# Side-chain recognition between a minibinder and a HicB-like antitoxin

The target was a HicB-like antitoxin domain-containing protein from the Parcubacteria group: MAIQKHTKTNVLNLTLTVQVFKEGKYFVSYNPELKVASCGKNIDEAKEKLKEAISGFLKSAKAMNTLDEIMEEAGFSYKKHQWFTPDLLVMDRLSLAF

The starting binder was a 93-residue minibinder: NEKEKKIEEGLKIYIKYFGKNIVDFLKDVKVEDGKFVFDEDEFRVARIHYQQFLHFFEANGLELKGFPDVKDVTKDDLNKFLKLIFELMEKFQ

Here is the predicted structure of the unmutated complex.
């Protein structure tokens, strides 16, 4: 299948979810929309490395002509020549006893 | 064949964008007898890099063979994976 969408403009201005978890001496960063993870020695480094990993993931998808499929499967919407992240309405934590 | 060409192209692209971050992680990991020796935290981080590798190929529709699922991956499997990353970094750089 010939993928021809978005070939003329490559700038993606995305607002993406960042989650950071402490794993011992490391901080693990995660983007749930694209399921991309990274890690660093502190929170700021973990976030910076996640940004680099997401950028690499999307650039890789563009180079492999899979970007549209990946974005659509991740729930992004394409409108007016831009990708929009899924609406994040609530980020919360539940307490459960069992 | 055509599947093998796509896998190699995927590996080249993966190394271009993810290889340095993996190597940077490994600089602090102890090496004994030519193998990475992970403490508990490093083992978890190595598994995260491995999971990202599998995710990259899955997301791009590329079927990998000989790579166990993250839930089944052992320290020996992670060593093989990381050794492959080093070999590919040299091959493609």
């Amino acid at each position: 299948m010939a993928i021809q969408k978005h070939t003329k403009t490559n700038v993606l201005n995305l607002t993406l979810t960042v989650q950071v978890f402490k794993e011992g001496k490391y901080f693990v960063s995660y983007n749930p929309e694209l399921k991309v993870a990274s890690c660093g020695k502190n929170i700021d480094e973990a976030k910076e490395k996640l940004k680099e990993a997401i950028s690499g993931f999307l650039k890789s998808a563009k180079a492999m002509n899979t970007l549209d499929e990946i974005m659509e499967e991740a729930g992004f919407s394409y409108k007016k020549h831009q990708w929009f992240t899924p609406d994040l309405l609530v980020m919360d934590r539940l307490s459960l006893a069992f | 064949n055509e599947k093998e060409k796509k896998i190699e192209e995927g590996l080249k692209i993966y190394i271009k964008y993810f290889g340095k971050n993996i190597v940077d992680f490994l600089k602090d990991v102890k090496v004994e007898d030519g193998k990475f020796v992970f403490d508990e935290d490093e083992f978890r981080v190595a598994r995260i890099h491995y999971q990202q590798f599998l995710h990259f190929f899955e997301a791009n529709g590329l079927e990998l063979k000989g790579f166990p699922d993250v839930k089944d991956v052992t320290k020996d499997d992670l060593n093989k994976f990381l050794k492959l990353i080093f070999e590919l970094m040299e091959k493609f750089q």

The site combined strands, loops and a helical surface. Binder helix 1 lay against target Ala53, Gly56, Phe57, Lys59 and Ser60. Binder helix 2 ran from target Lys25 and Tyr26, past the strand bearing target Lys35 to Ala37, to a hydrophobic patch of target Phe57, Met64 and Ile70.

All structures, and all verdicts on whether binding rose, fell or held, were computed rather than measured. Each mutation was made in the template, meaning the best binder so far, initially the starting design.

## 1. p.His55Glu

The mutation p.His55Glu likely disfavored complex formation strongly. In binder helix 2, histidine had hydrogen-bonded to the backbone of target Leu34 and Lys35 and rested against target Lys35 and Phe57. Glutamate only grazed that lysine, and binder Ala59 lost contact with target Ile70. A carboxylate cannot donate hydrogen bonds as histidine can, which may explain part of the loss.

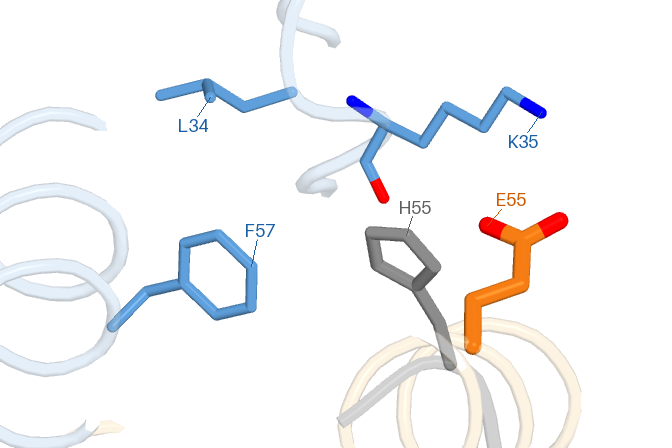
The p.His55Glu site, with the old side chain in gray, the new in orange, and target Leu34, Lys35 and Phe57 in blue. Only one of the repeated predictions is pictured each time, with dashes for its possible hydrogen bonds; a bond that most other predictions lack is treated as absent in the text.

## 2. p.Asn60Leu

As a result of p.Asn60Leu, predicted affinity was lost. Near the end of binder helix 2, asparagine had touched target Met64 and hydrogen-bonded to target Thr66. Leucine lay against target Ser60, Ala61 and Met64, and binder Glu9 also reached the methionine. The added packing apparently did not repay the missing hydrogen bond.

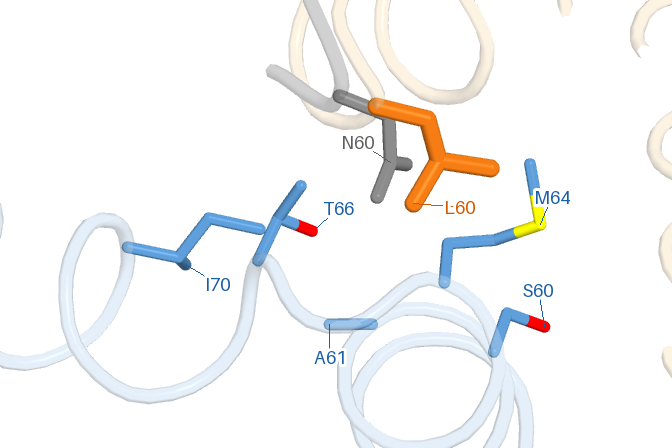
The p.Asn60Leu site with target Ser60, Ala61, Met64 and Thr66.

## 3. p.Val45Ile

The p.Val45Ile variant was expected to bind more tightly than the template. Both side chains, on binder helix 2, met target Tyr26 and Cys39. Isoleucine retains valine's branched shape and adds one carbon, so it probably filled the same nonpolar space more fully. This variant became the template.

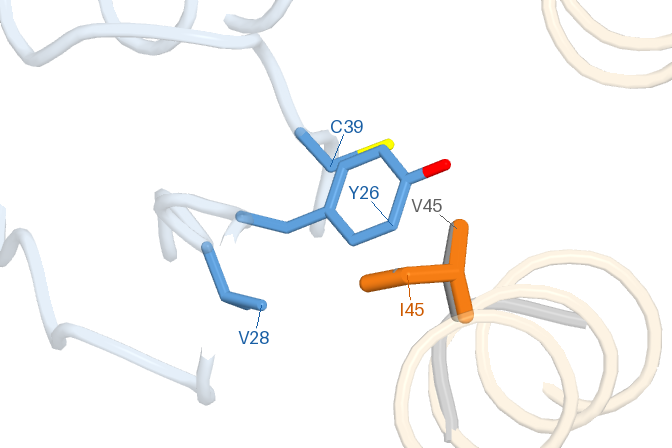
The p.Val45Ile site with target Tyr26, Val28 and Cys39.

## 4. p.Phe25Tyr

Binder helix 1 received p.Phe25Tyr, and computed binding was essentially unchanged. Either ring made only glancing contact with target Tyr26, and the added hydroxyl found no partner on the target. The template kept phenylalanine.

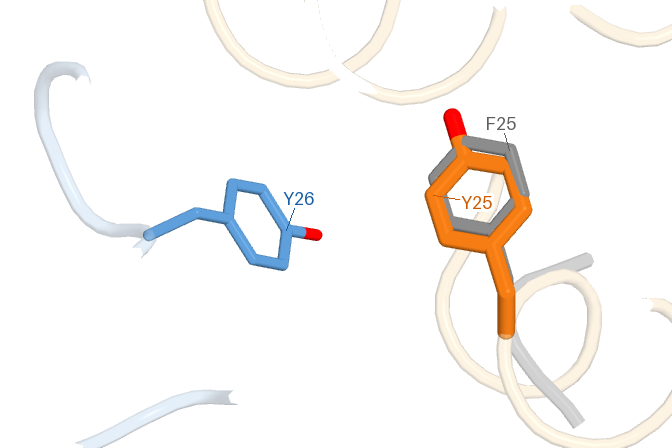
The p.Phe25Tyr site with target Tyr26.

## 5. p.Tyr17Thr

The mutation p.Tyr17Thr likely disfavored association. Tyrosine, on binder helix 1, had covered target Gly56, Lys59 and Ser60. Threonine still touched the glycine and gained a hydrogen bond to the serine, but no longer reached the lysine. Binder His55 also lost its bond to the backbone of target Lys35. These losses seemed to outweigh the new bond.

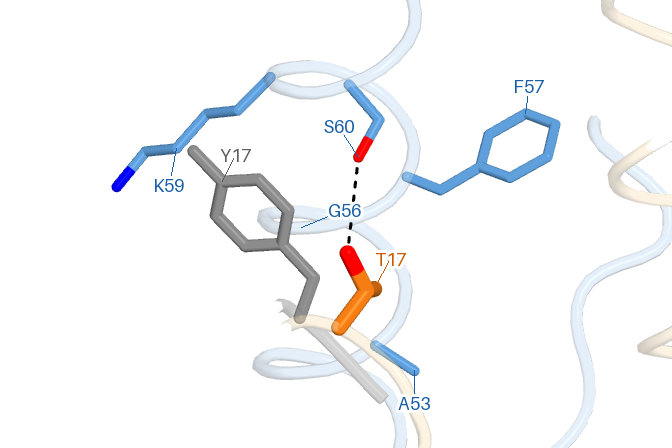
The p.Tyr17Thr site with target Gly56, Lys59 and Ser60.

## 6. p.Asp41Leu

With p.Asp41Leu, modelled affinity fell sharply. Early in binder helix 2, aspartate had nestled against target Gly24, Lys25 and Tyr26, hydrogen-bonding to the lysine's backbone. Leucine touched target Glu23, Gly24 and Tyr26 without that bond. Binder Asp39 and Glu42 both lost their salt bridges to target Lys25, and the glutamate also parted from target Tyr26. The original side chain may therefore have organized a whole polar network.

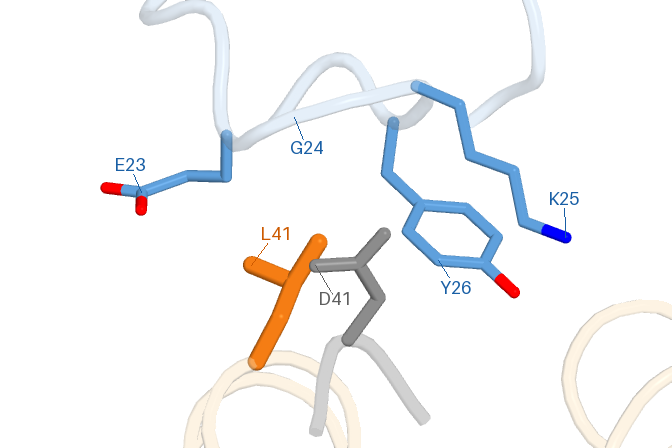
The p.Asp41Leu site with target Glu23, Gly24, Lys25 and Tyr26.

## 7. p.His55Met

Weaker binding than the template's was expected of the p.His55Met variant. Methionine still leaned on target Lys35, but lacked histidine's backbone hydrogen bonds and its contact with target Phe57. The penalty was milder than with glutamate, perhaps because an uncharged chain preserved some packing.

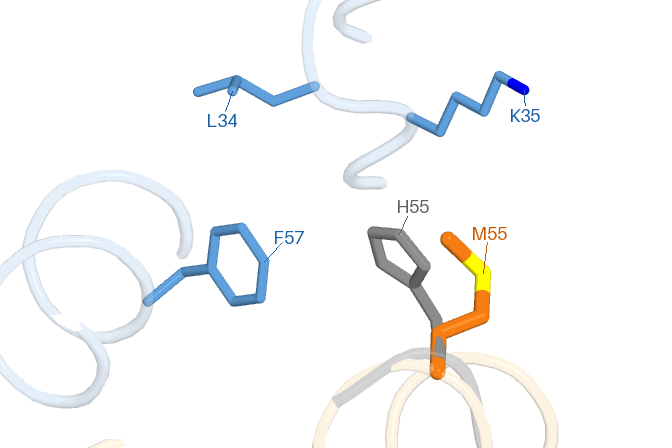
The p.His55Met site with target Leu34, Lys35 and Phe57.

## 8. p.Ala59Leu

Binder helix 2 received p.Ala59Leu, and the predicted outcome was a steep decline in binding. Leucine met target Phe57 and Ile70 just as alanine had, so the contacts alone did not explain the result. Possibly the space there accommodated little more than a methyl group.

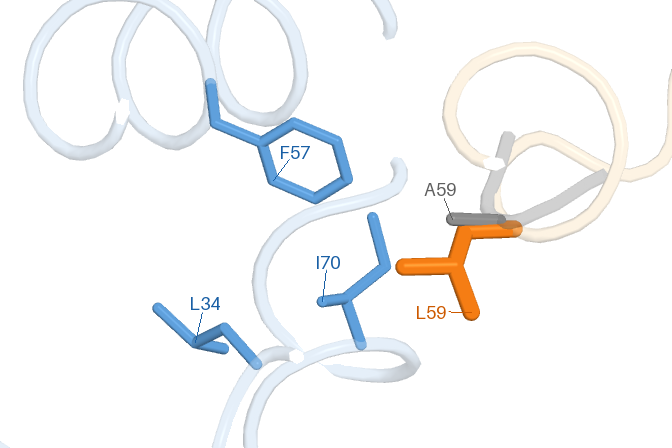
The p.Ala59Leu site with target Leu34, Phe57 and Ile70.

## 9. p.Asn60Tyr

The mutation p.Asn60Tyr likely hindered complex formation severely. Tyrosine spread across target Phe57, Ser60, Ala61, Met64 and Ile70 and hydrogen-bonded to the phenylalanine's backbone, but asparagine's bond to target Thr66 was gone. As with leucine, broader contact did not compensate, and the bulky ring may have crowded the patch.

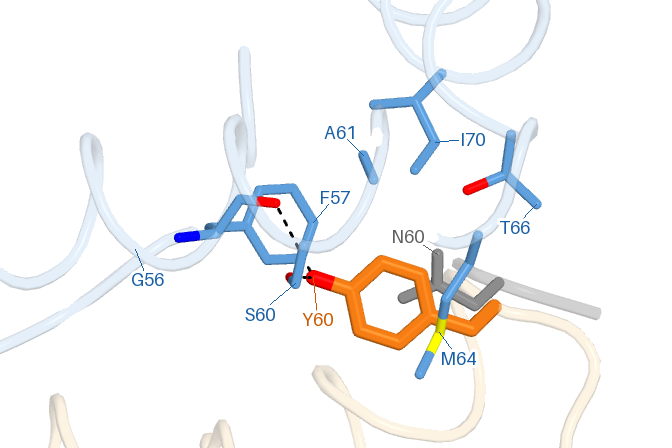
The p.Asn60Tyr site with target Phe57, Met64, Thr66 and Ile70.

## 10. p.Glu42Phe

As a result of p.Glu42Phe, computed affinity was neither appreciably gained nor lost. Glutamate, on binder helix 2, had formed a salt bridge with target Lys25 and contacted target Tyr26, whereas phenylalanine merely brushed the tyrosine. This ion pair appeared dispensable, as solvent-exposed ones often are. The mutation was not carried forward.

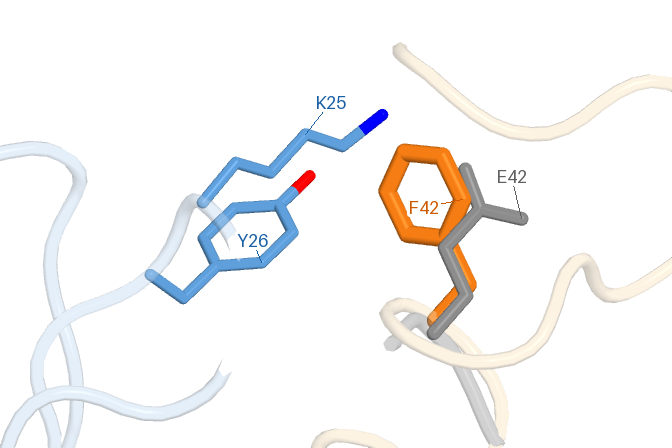
The p.Glu42Phe site with target Lys25 and Tyr26.

## 11. p.Gln52Tyr

The p.Gln52Tyr variant was expected to bind far more weakly than the template. From the middle of binder helix 2, glutamine had touched target Val36 and hydrogen-bonded to the backbone of target Ala37. Tyrosine kept the valine contact and reached target Phe57, but forfeited the bond. A slender amide probably suited this strand's backbone better than a rigid ring.

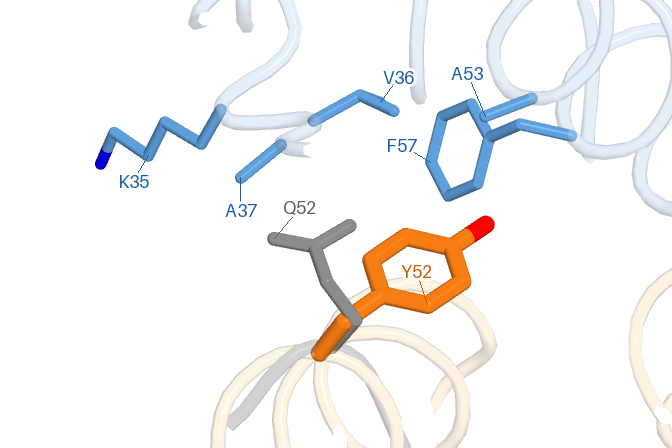
The p.Gln52Tyr site with target Val36, Ala37 and Phe57.

## 12. p.Asp41Pro

The binder was given p.Asp41Pro, and modelled binding declined. Proline contacted only target Glu23 and Gly24. Both the hydrogen bond to the backbone of target Lys25 and that lysine's salt bridge with binder Asp39 disappeared. Proline is often tolerated near the start of a helix, but it offered no polar side chain to replace aspartate.

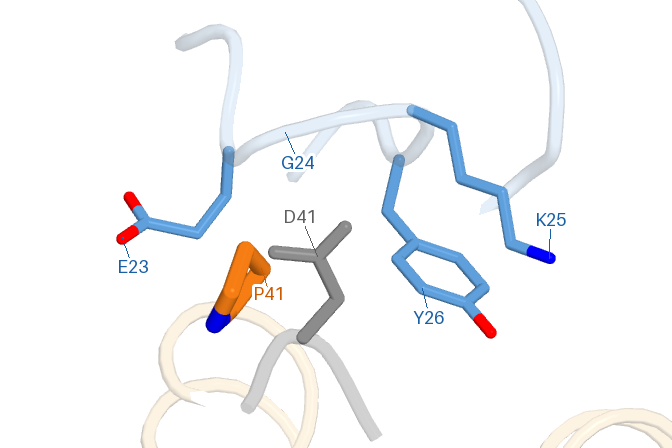
The p.Asp41Pro site with target Glu23, Gly24 and Lys25.

## 13. p.Gln52Trp

The mutation p.Gln52Trp likely disfavored the complex by a wide margin. Like tyrosine, tryptophan lay against target Val36 and Phe57 without bonding to target Ala37. Binder His55 also lost its hydrogen bond to target Lys35 and its contact with target Phe57, suggesting that the large ring disturbed its neighbor.

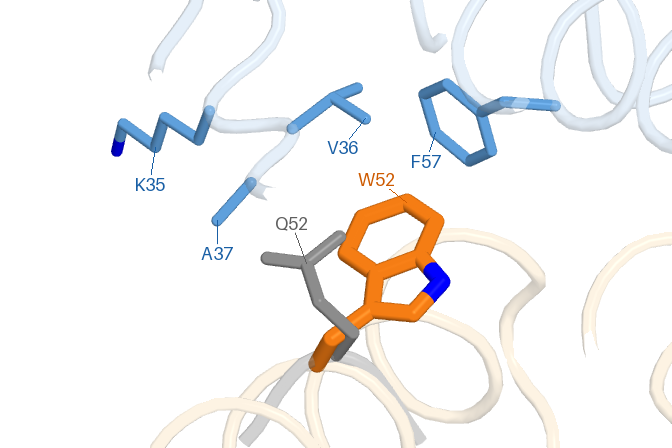
The p.Gln52Trp site with target Lys35, Val36, Ala37 and Phe57.

## 14. p.Asp41Thr

Predicted affinity was lost through p.Asp41Thr. Threonine touched target Glu23 and Tyr26, but its hydroxyl did not reproduce aspartate's bond to target Lys25. Binder Asp39 again lost its salt bridge, and binder Glu42 left target Tyr26. Being small and polar was apparently insufficient.

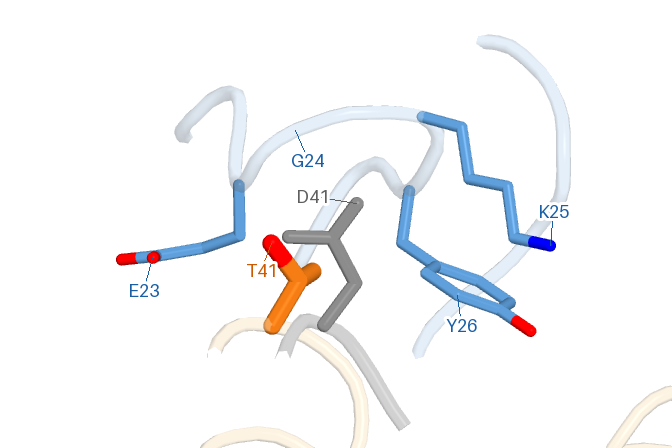
The p.Asp41Thr site with target Glu23, Lys25 and Tyr26.

## 15. p.Leu62Val

The p.Leu62Val variant was expected to bind about as tightly as the template. Leucine, in the binder loop after helix 2, had rested on target Met64, which the shorter valine scarcely reached. That contact seemed to contribute little, and the template kept leucine.

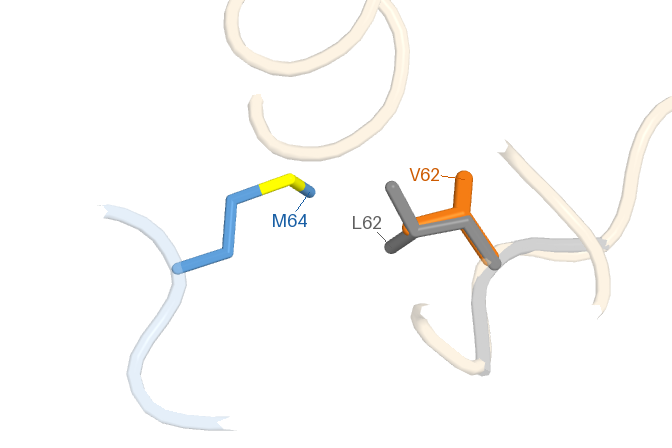
The p.Leu62Val site with target Met64.

## 16. p.Asn60Phe

The mutation p.Asn60Phe was introduced, and the computed outcome was a decline in binding. Phenylalanine covered the same target residues as tyrosine had, while binder Ala59 lost contact with target Ile70. Every replacement at this position gave up the bond to target Thr66, a plausible common cause. The contacts did not reveal why tyrosine fared worst.

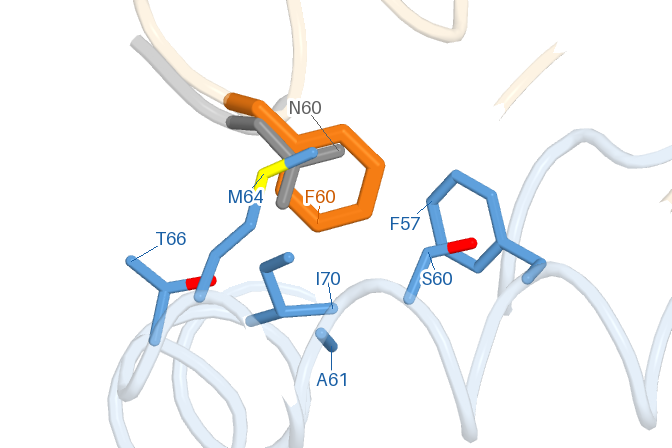
The p.Asn60Phe site with target Phe57, Met64, Thr66 and Ile70.

## 17. p.Asp41Asn

The mutation p.Asp41Asn likely disfavored complex formation. Asparagine touched only target Glu23, and target Lys25 lost both its backbone hydrogen bond to this position and its salt bridge with binder Asp39. Since asparagine is close to aspartate in shape, and all the replacements were neutral, the negative charge probably mattered.

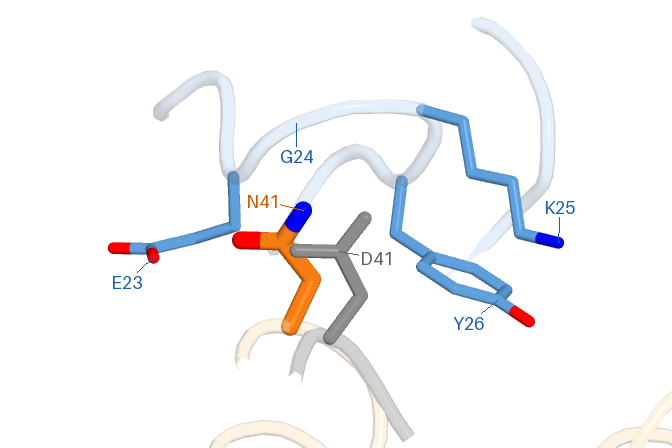
The p.Asp41Asn site with target Glu23, Gly24, Lys25 and Tyr26.

## 18. p.Tyr17Glu

As a result of p.Tyr17Glu, predicted affinity was gained. Glutamate stayed against target Gly56, gave up target Ser60, and replaced tyrosine's packing against target Lys59 with a salt bridge. Binder Gln52 also gained a hydrogen bond to the backbone of target Lys35. Taken with the threonine result, this suggested that reaching target Lys59 was useful and complementing its charge better still. This variant became the template, retaining p.Val45Ile.

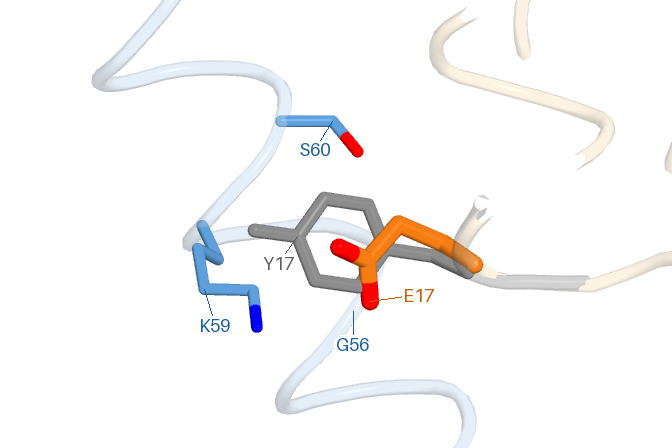
The p.Tyr17Glu site with target Gly56, Lys59 and Ser60.

## 19. p.His55Glu

Made again on the updated template, the p.His55Glu variant was expected to bind far more weakly. Histidine's hydrogen bonds and packing once more gave way to a faint contact with target Lys35. Binder Gln52 lost its bond to that lysine's backbone and its packing against target Ala37, while binder Leu62 gained contact with target Met64. Here a nearby lysine was not enough to give glutamate a salt bridge.

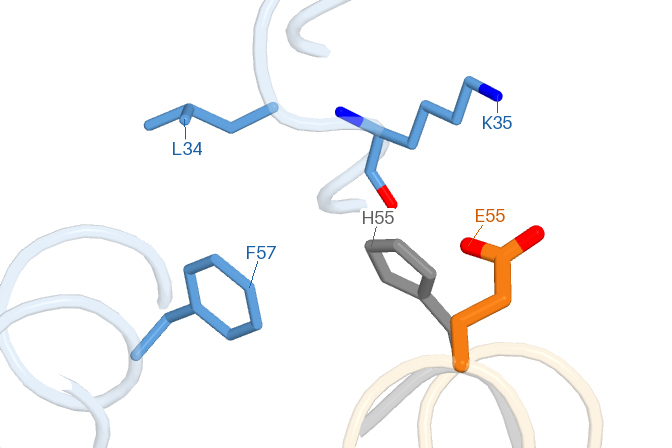
The p.His55Glu site with target Leu34, Lys35 and Phe57.

## What the target favored

The best design carried p.Tyr17Glu and p.Val45Ile: NEKEKKIEEGLKIYIKEFGKNIVDFLKDVKVEDGKFVFDEDEFRIARIHYQQFLHFFEANGLELKGFPDVKDVTKDDLNKFLKLIFELMEKFQ

It was predicted to bind far better than the starting design, and its interface was modelled with confidence.

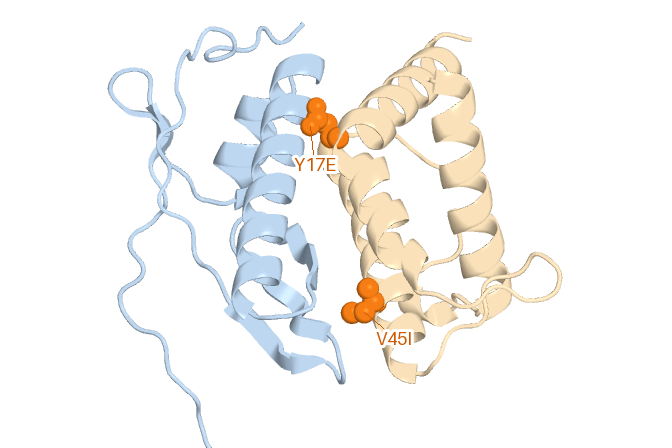
The whole final complex, with the target pale blue, the binder pale orange, and the side chains from p.Tyr17Glu and p.Val45Ile as orange spheres.

The predictions favored well-placed hydrogen bonds along binder helix 2: from Asp41 to the backbone of target Lys25, from Gln52 and His55 to the target backbone between Leu34 and Ala37, and from Asn60 to target Thr66. They also preferred isoleucine at binder position 45, against target Tyr26 and Cys39, a small alanine at binder position 59, and glutamate at binder position 17, paired with target Lys59. Binder positions 25, 42 and 62 each tolerated the one replacement tried, while other contacts, including those of binder Phe18, Asn21 and Phe56, went untested.

In the binder, the predictions argued against neutral residues at position 41, aromatic rings at 52, glutamate or methionine at 55, extra bulk at 59 or 60, and a short side chain at 17. They favored modest gains in packing and charge pairing that left the hydrogen bonds of helix 2 intact.